# Swapping residues in a minibinder against a TfuA-like protein

The target is a TfuA-like protein from Actinomycetes.

Target sequence: MTRPPGFAPVHLYVGPTGHGLPAELLHQDGVQLQPPARRGHIHALVTCEPPGHIALVDGRYDDVPAVGHRELLDALAAGWTVTGLGSIGALRAAELHPHGMTGYGQVFTHLLTAEAPDDEVALLHGPAPDYRPITEALVDLRAFAEHLTQADVLERDQAAETIRLLAGRWFGNRSQPAFIDAVRTTAGDAAAATARAHLPRLPGLRVKTQDLRDYLTERPWTRQPTPSRSCPPTVAAGPSSTTITPRSAC

Starting binder sequence: MKIYLTMEPISYDPNGKPIYRLSIFEVDDDGEETIIETFEGTDERALYRRALEYIAENNLPPNFYASI

This is the structural model for those sequences.
Amino acid sequence: MTRPPGFAPVHLYVGPTGHGLPAELLHQDGVQLQPPARRGHIHALVTCEPPGHIALVDGRYDDVPAVGHRELLDALAAGWTVTGLGSIGALRAAELHPHGMTGYGQVFTHLLTAEAPDDEVALLHGPAPDYRPITEALVDLRAFAEHLTQADVLERDQAAETIRLLAGRWFGNRSQPAFIDAVRTTAGDAAAATARAHLPRLPGLRVKTQDLRDYLTERPWTRQPTPSRSCPPTVAAGPSSTTITPRSAC
Amino acid sequence: MKIYLTMEPISYDPNGKPIYRLSIFEVDDDGEETIIETFEGTDERALYRRALEYIAENNLPPNFYASI
Repeated sequence: MTRPPGFAPVHLYVGPTGHGLPAELLHQDGVQLQPPARRGHIHALVTCEPPGHIALVDGRYDDVPAVGHRELLDALAAGWTVTGLGSIGALRAAELHPHGMTGYGQVFTHLLTAEAPDDEVALLHGPAPDYRPITEALVDLRAFAEHLTQADVLERDQAAETIRLLAGRWFGNRSQPAFIDAVRTTAGDAAAATARAHLPRLPGLRVKTQDLRDYLTERPWTRQPTPSRSCPPTVAAGPSSTTITPRSAC
Repeated sequence: MKIYLTMEPISYDPNGKPIYRLSIFEVDDDGEETIIETFEGTDERALYRRALEYIAENNLPPNFYASI
């Protein structure tokens, strides 16, 4: 066998979660790249295309409505596979996995098992196609705080307090400088200076982006059954195959 | 023209609550920042909405978005 069974593409809705990934990974065969989803985007896809795979990652959060639960449920009912990861997709999967939506990765596991604010995965960013982060999602700041604990920059209670301060603020205030200010408040000037020196490590620690990279590398949608025109033999696809340890809860 | 926002505490009210300044600014190709407009207040979400309204009312091309 030289080609995968079930040749339906995955429709991938992504923005800032994909920042810093290789272009060839995002534009690989079998991936139909879409901008961050808004309400009605999933509905439009389902009514205009034969069933395939949906990978919901990023959604719009400006003054437009977010992707709704109903349109995701309708996609499932119409025979689509629906996977959520990294961002609003992970949140929707945590909410809808009892109804057949699949979650993938560390962010999904975190949202399923831990108490998190409604804006855990939200951020401000620049325009397409780069979607450069202007702020950091809280879930990624948790990963950076854990890195600082592992590096003996912060004690565990100092890391937890730093995150609590940022979680209590508007998501648009969760910049790298604001994180360093929170470290200074909780652990003093020396810890803040050291934490600032570690900031170059933060992009590689973004768990949202790690999840998307793993998803696009492992290509789990190719093992999911589809009601495609070719109706190939069903491949046993795991809903979540990630073994990455969930981040600590707030 | 690229339009960005910052929001920083600039003072505190008598109860110790931060008073924020939101600045709308542009960055040129040399990295020079120019302030277009500022708003001050204690409610960060209201400041963000006011900035979006200003940008829309003045036909400025925003270079920032919110995603979730």

Every structure here, and the effect of every swap, is a computational prediction rather than a measurement.

## Trial 1: S67→N

Can asparagine stand in for binder S67, which touches target P16, hydrogen-bonds to H125 and pairs backbones with L123?

Predicted binding is weaker, and the binder cannot be placed reliably. The larger amide may fit poorly where serine sits. The starting design remains the incumbent, the best so far.

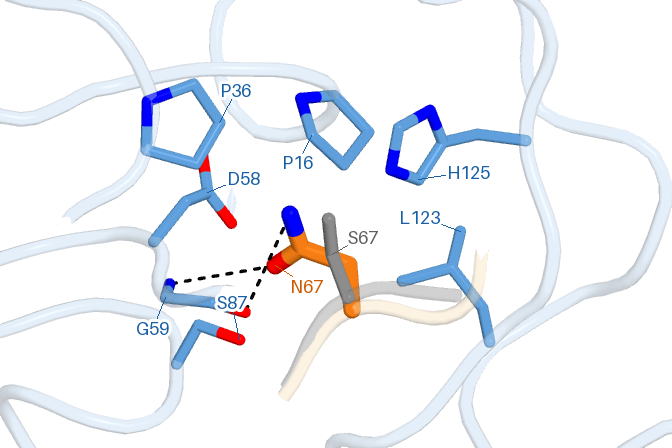
S67→N near target P16, L123 and H125, with the old side chain gray, the new one orange and target residues blue. In every panel, a dashed line is a polar contact in that particular model; the description keeps to bonds found in a majority of the models.

## Trial 2: E44→Q

What happens when E44, which rests against target W170 from the binder's helix, loses its charge?

Predicted binding is stronger, and Q44 joins the incumbent. It only grazes target W170, but binder L5 now meets that ring and binder E8 forms a salt bridge with target R169. Removing the charge may help these first-strand residues settle against the target.

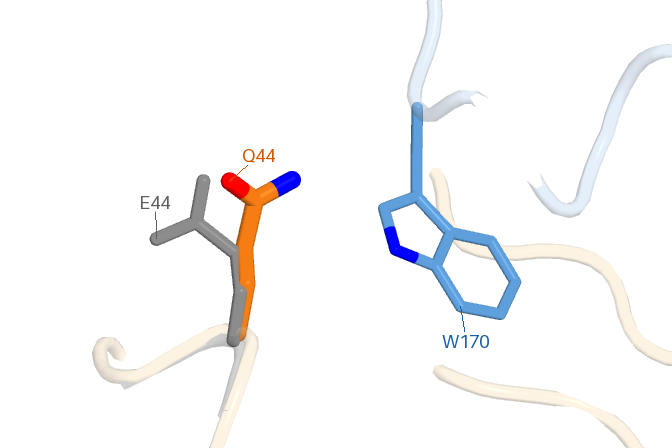
E44→Q beside target W170, with the old binder laid onto the new pose.

## Trial 3: Q44→E/F64→I

Binder Q44 grazes target W170, while loop residue F64 lies against target L124 and I134. What if glutamate returns and the ring becomes isoleucine?

The pair weakens predicted binding and is dropped. E44 still only brushes W170, and I64 keeps I134 but loses L124. Either the charge or the lost packing could be responsible.

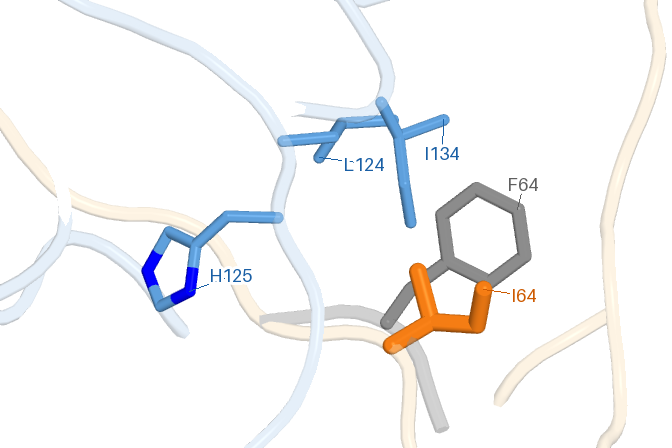
F64→I beside target L124, H125 and I134.

## Trial 4: Y65→V/A66→D

In the binder's last strand, Y65 pairs backbones with target H125 and touches G126 and P127. Binder A66 pairs with target Y61 and contacts D62 and F171. Can valine and aspartate serve here?

Predicted binding is weaker, with no dependable placement, so the incumbent stays. Aspartate may be repelled by target D62, though losing the tyrosine ring could also matter.

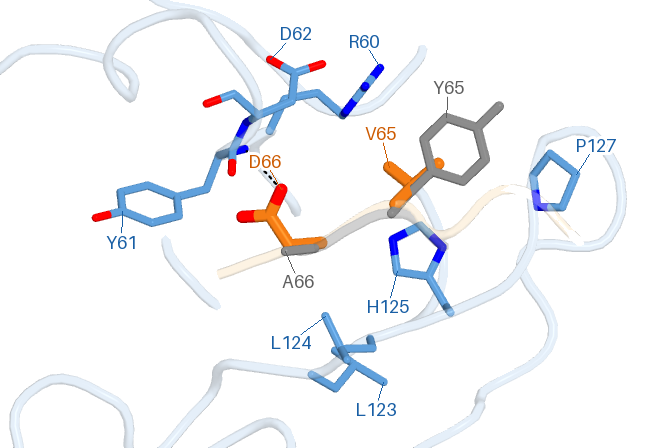
Y65→V/A66→D among target Y61, D62, H125 and P127.

## Trial 5: A66→V

How does valine alone fare in place of binder A66, tucked against target Y61, D62 and F171?

It gives weaker predicted binding, and alanine stays. V66 keeps the Y61 pairing and reaches target L124, but loses a backbone hydrogen bond to D62. The branched side chain may crowd a site better suited to a methyl group.

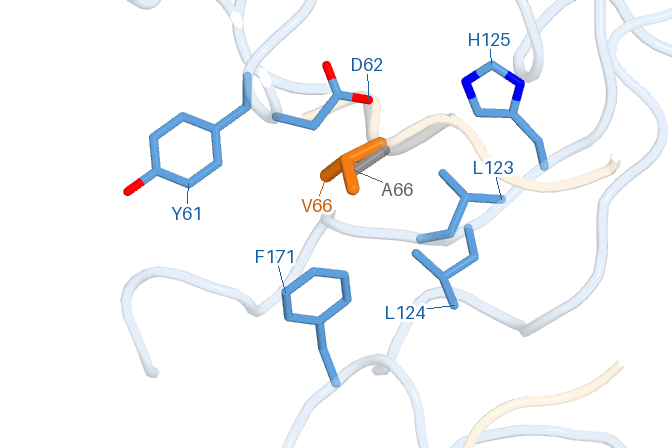
A66→V among target Y61, D62, L124 and F171.

## Trial 6: N63→W/S67→Q

Binder loop residue N63 skims target H125, G126 and P127, while binder S67 engages target P16, L123 and H125. What if both grow?

Binding is predicted to be weaker, and neither swap is kept. W63 leans on P127, and Q67 adds target D58 and G59. However, binder Y48 and A66 lose hydrogen bonds to target D62, and binder I68 leaves target A122. The added bulk may displace neighboring contacts.

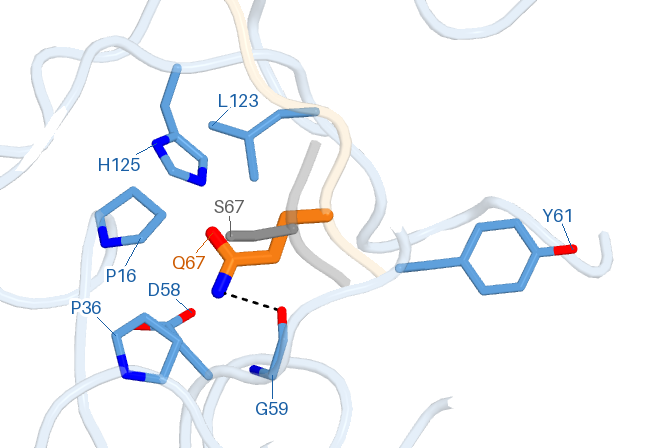
S67→Q among target P16, D58, G59 and H125.

## Trial 7: L5→F

Does phenylalanine suit the binder's first strand, where L5 touches target L124 and W170?

Predicted binding weakens, and no trustworthy arrangement emerges. A rigid ring may not fit the space that leucine fills, so the incumbent keeps L5.

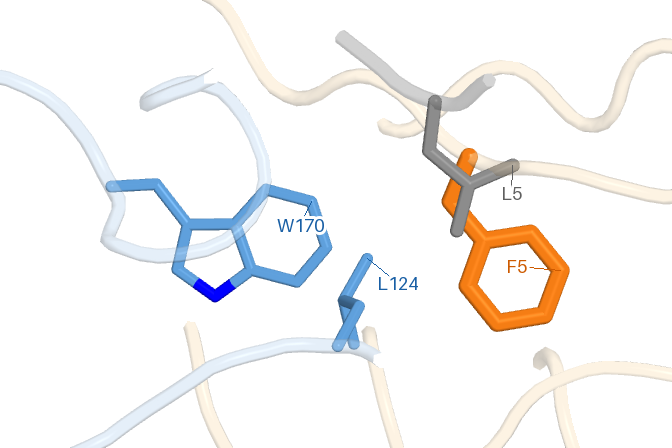
L5→F beside target L124 and W170.

## Trial 8: F64→I/I68→D

Binder F64 contacts target L124 and I134. The terminal I68 hydrogen-bonds through its backbone to target G59, S87 and I88, and touches Y61, I88 and A122. What do isoleucine at 64 and aspartate at 68 do together?

Predicted binding is far stronger, and both enter the incumbent. I64 retains both partners, while D68 keeps the backbone bonds and gives up Y61. Binder Y48 trades target D62, L124 and W170 for Y61, and binder R45 gains target D63.

Aspartate may suit this polar anchoring site while freeing Y61 for the helix, but the trial does not separate the two swaps.

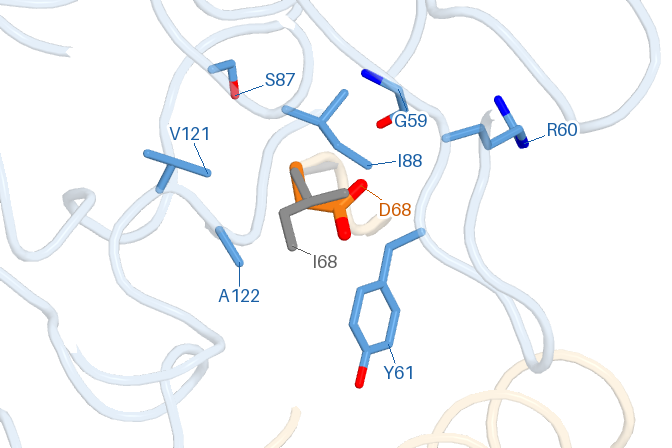
I68→D among target G59, Y61, S87 and I88.

## Trial 9: Q44→E/R45→K

Binder Q44 now rests on target W170. Its helix neighbor R45 lies against target Y61 and D63 and hydrogen-bonds to the D62 backbone. Can glutamate and lysine take over?

Predicted binding is far weaker, and the binder's position becomes uncertain. The added negative charge, the loss of arginine's broad hydrogen-bonding group, or both may be at fault. The incumbent stands.

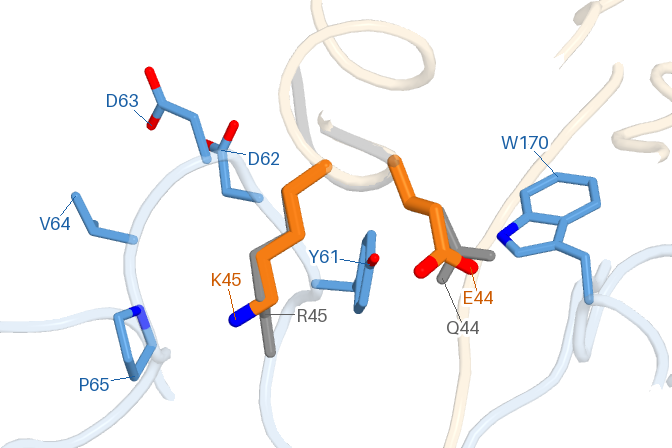
Q44→E/R45→K near target Y61, D62, D63 and W170, with the variant laid onto the earlier pose.

## Trial 10: Q44→E

What does glutamate do on its own at binder position 44, where glutamine meets target W170?

This swap alone makes predicted binding far weaker, leaving no reliable placement, and is discarded. The two side chains are nearly the same shape, so charge is the likely cause, perhaps because this helix faces the acidic target residues D62 and D63.

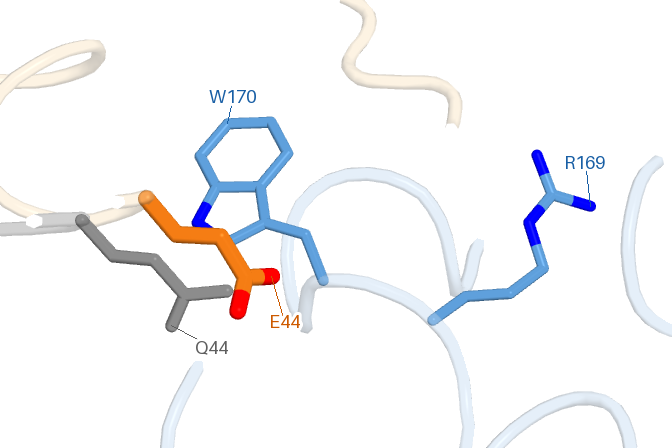
Q44→E beside target R169 and W170.

## Trial 11: R45→K/P61→D

Binder R45 engages target Y61, D62 and D63, whereas binder loop residue P61 has no lasting target partner. What if they become lysine and aspartate?

The variant is predicted to bind far more weakly and is set aside. Neither new residue holds a target contact, and binder Q44 loses target W170. Lysine seems unable to reproduce arginine's interactions, though removing proline may also loosen the loop.

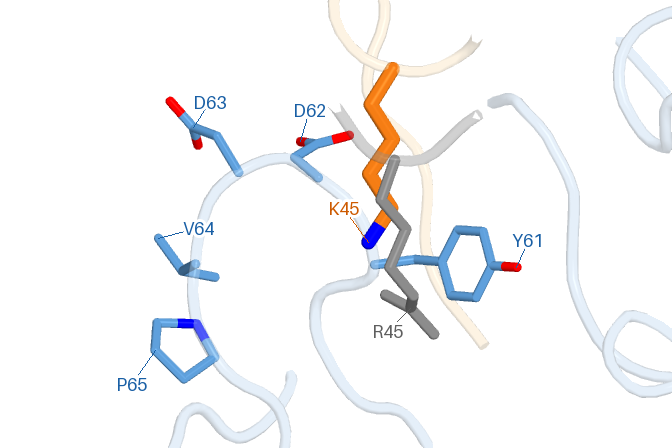
R45→K near target Y61, D62 and D63.

## Trial 12: Y20→F/D68→I

Binder Y20, in the second strand, makes no consistent target contact, while D68 bonds to target G59, S87 and I88. What follows from removing the tyrosine hydroxyl and restoring the terminal isoleucine?

Predicted binding becomes much weaker, so the incumbent is unchanged. I68 keeps the backbone bonds and regains target Y61, which binder Y48 loses. This reversal of trial 8 suggests that aspartate matters, although Y20→F may contribute.

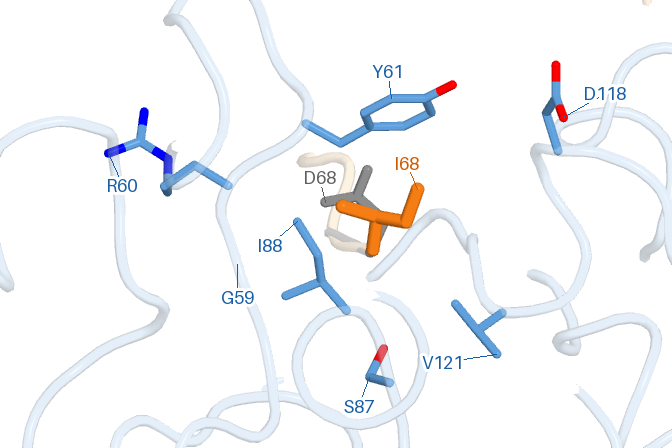
D68→I among target G59, Y61, S87 and I88.

## Trial 13: L5→F

How does phenylalanine fare in the present incumbent, where binder L5 sits against target W170?

It leaves predicted binding far weaker, and leucine stays. F5 hardly reaches W170, binder R45 loses target D63, and binder D68 loses its backbone bond to target I88. These scattered losses suggest that the ring shifts how the whole binder sits.

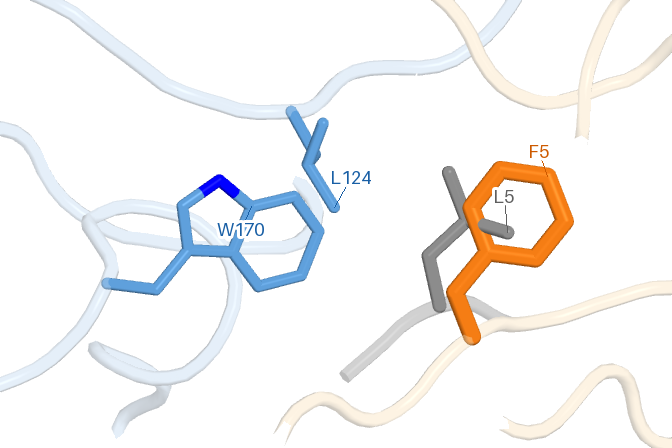
L5→F near target L124 and W170.

## Trial 14: P18→D/Q44→E

Binder P18, in the second strand, has no stable target partner, and Q44 contacts target W170. What if both turn acidic?

Far weaker predicted binding rules the pair out. Neither acid maintains a target contact, and binder R45 and Y48 lose target D63 and Y61, respectively. Given trial 10, E44 could account for the result, leaving the role of D18 unclear.

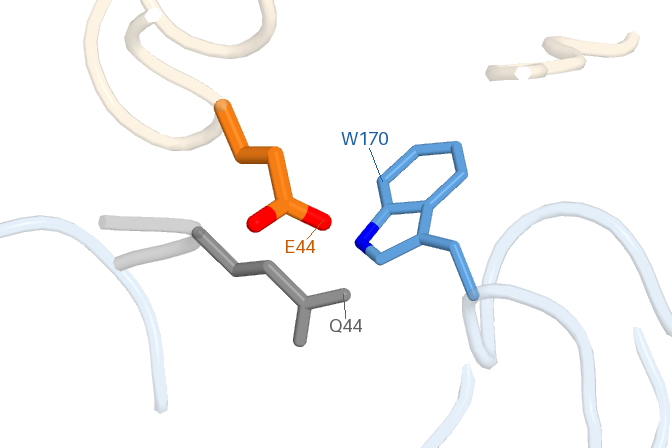
Q44→E beside target W170.

## Trial 15: E8→P

Can proline replace binder E8, which forms a salt bridge with target R169 and a hydrogen bond with N173?

Predicted binding is much weaker, with no convincing bound arrangement, so E8 is retained. Proline lacks the carboxylate for those bonds and may also distort the first strand.

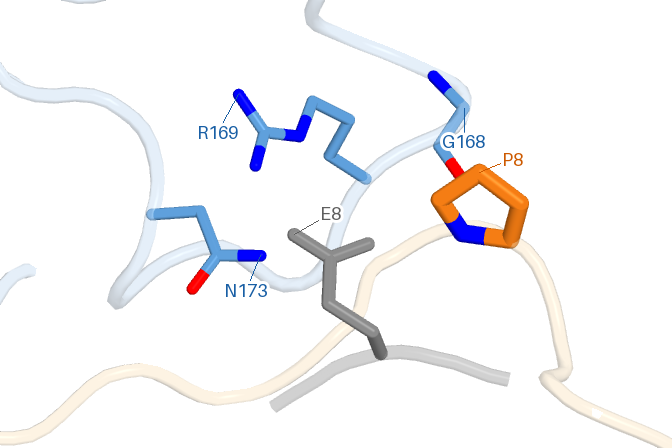
E8→P near target R169 and N173, with the variant laid onto the earlier pose.

## Trial 16: M7→V

Binder M7 lies against target W170, and its backbone hydrogen-bonds to target N173. Does valine, a common strand residue, serve here?

The swap makes predicted binding far weaker and the placement unreliable, and it is not kept. Short, branched valine probably cannot reach across the tryptophan as flexible methionine does.

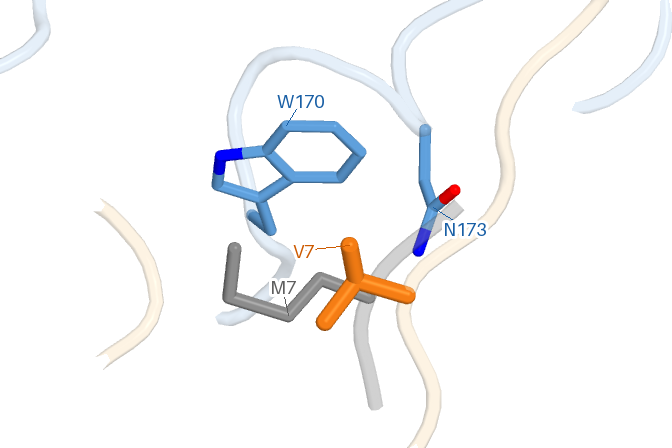
M7→V beside target W170 and N173.

## The design with E44→Q/F64→I/I68→D

The best design overall comes from trial 8. Its interface is modelled with confidence, and its predicted binding is far stronger than that of the starting design.

Final binder sequence: MKIYLTMEPISYDPNGKPIYRLSIFEVDDDGEETIIETFEGTDQRALYRRALEYIAENNLPPNIYASD

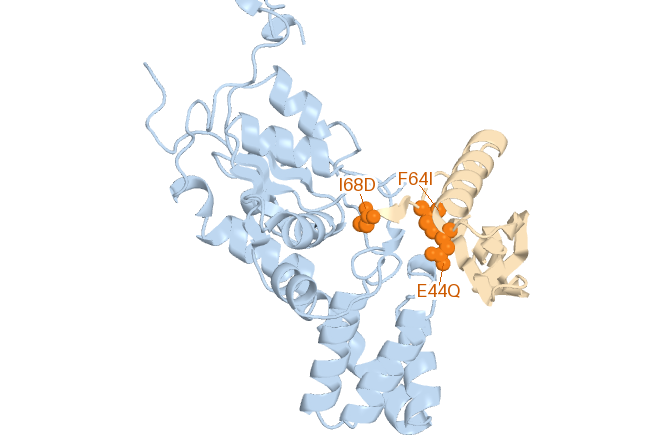
The final complex, with the target pale blue, the binder pale orange and the side chains changed by E44→Q/F64→I/I68→D as orange spheres.

## What this target wants from a binder

The predictions favor a binder whose residues 65 to 68 form backbone hydrogen bonds with target H125, Y61, L123, G59 and I88. Small side chains suit binder positions 66 and 67. Aspartate is favored at 68, alongside a hydrophobic isoleucine at 64 against target L124 and I134.

Around target W170, the favored binder residues are aliphatic L5, flexible M7 and neutral Q44, with acidic E8 pairing with target R169. From the binder's helix, R45 and Y48 meet target Y61, and R49 forms a salt bridge with target D62, although positions 48 and 49 are untested.

The predictions argue against glutamate at binder position 44, phenylalanine at 5, valine at 7, proline at 8 and extra bulk at 66 or 67. Lysine at 45 also looks unfavorable, though it appears only in paired swaps.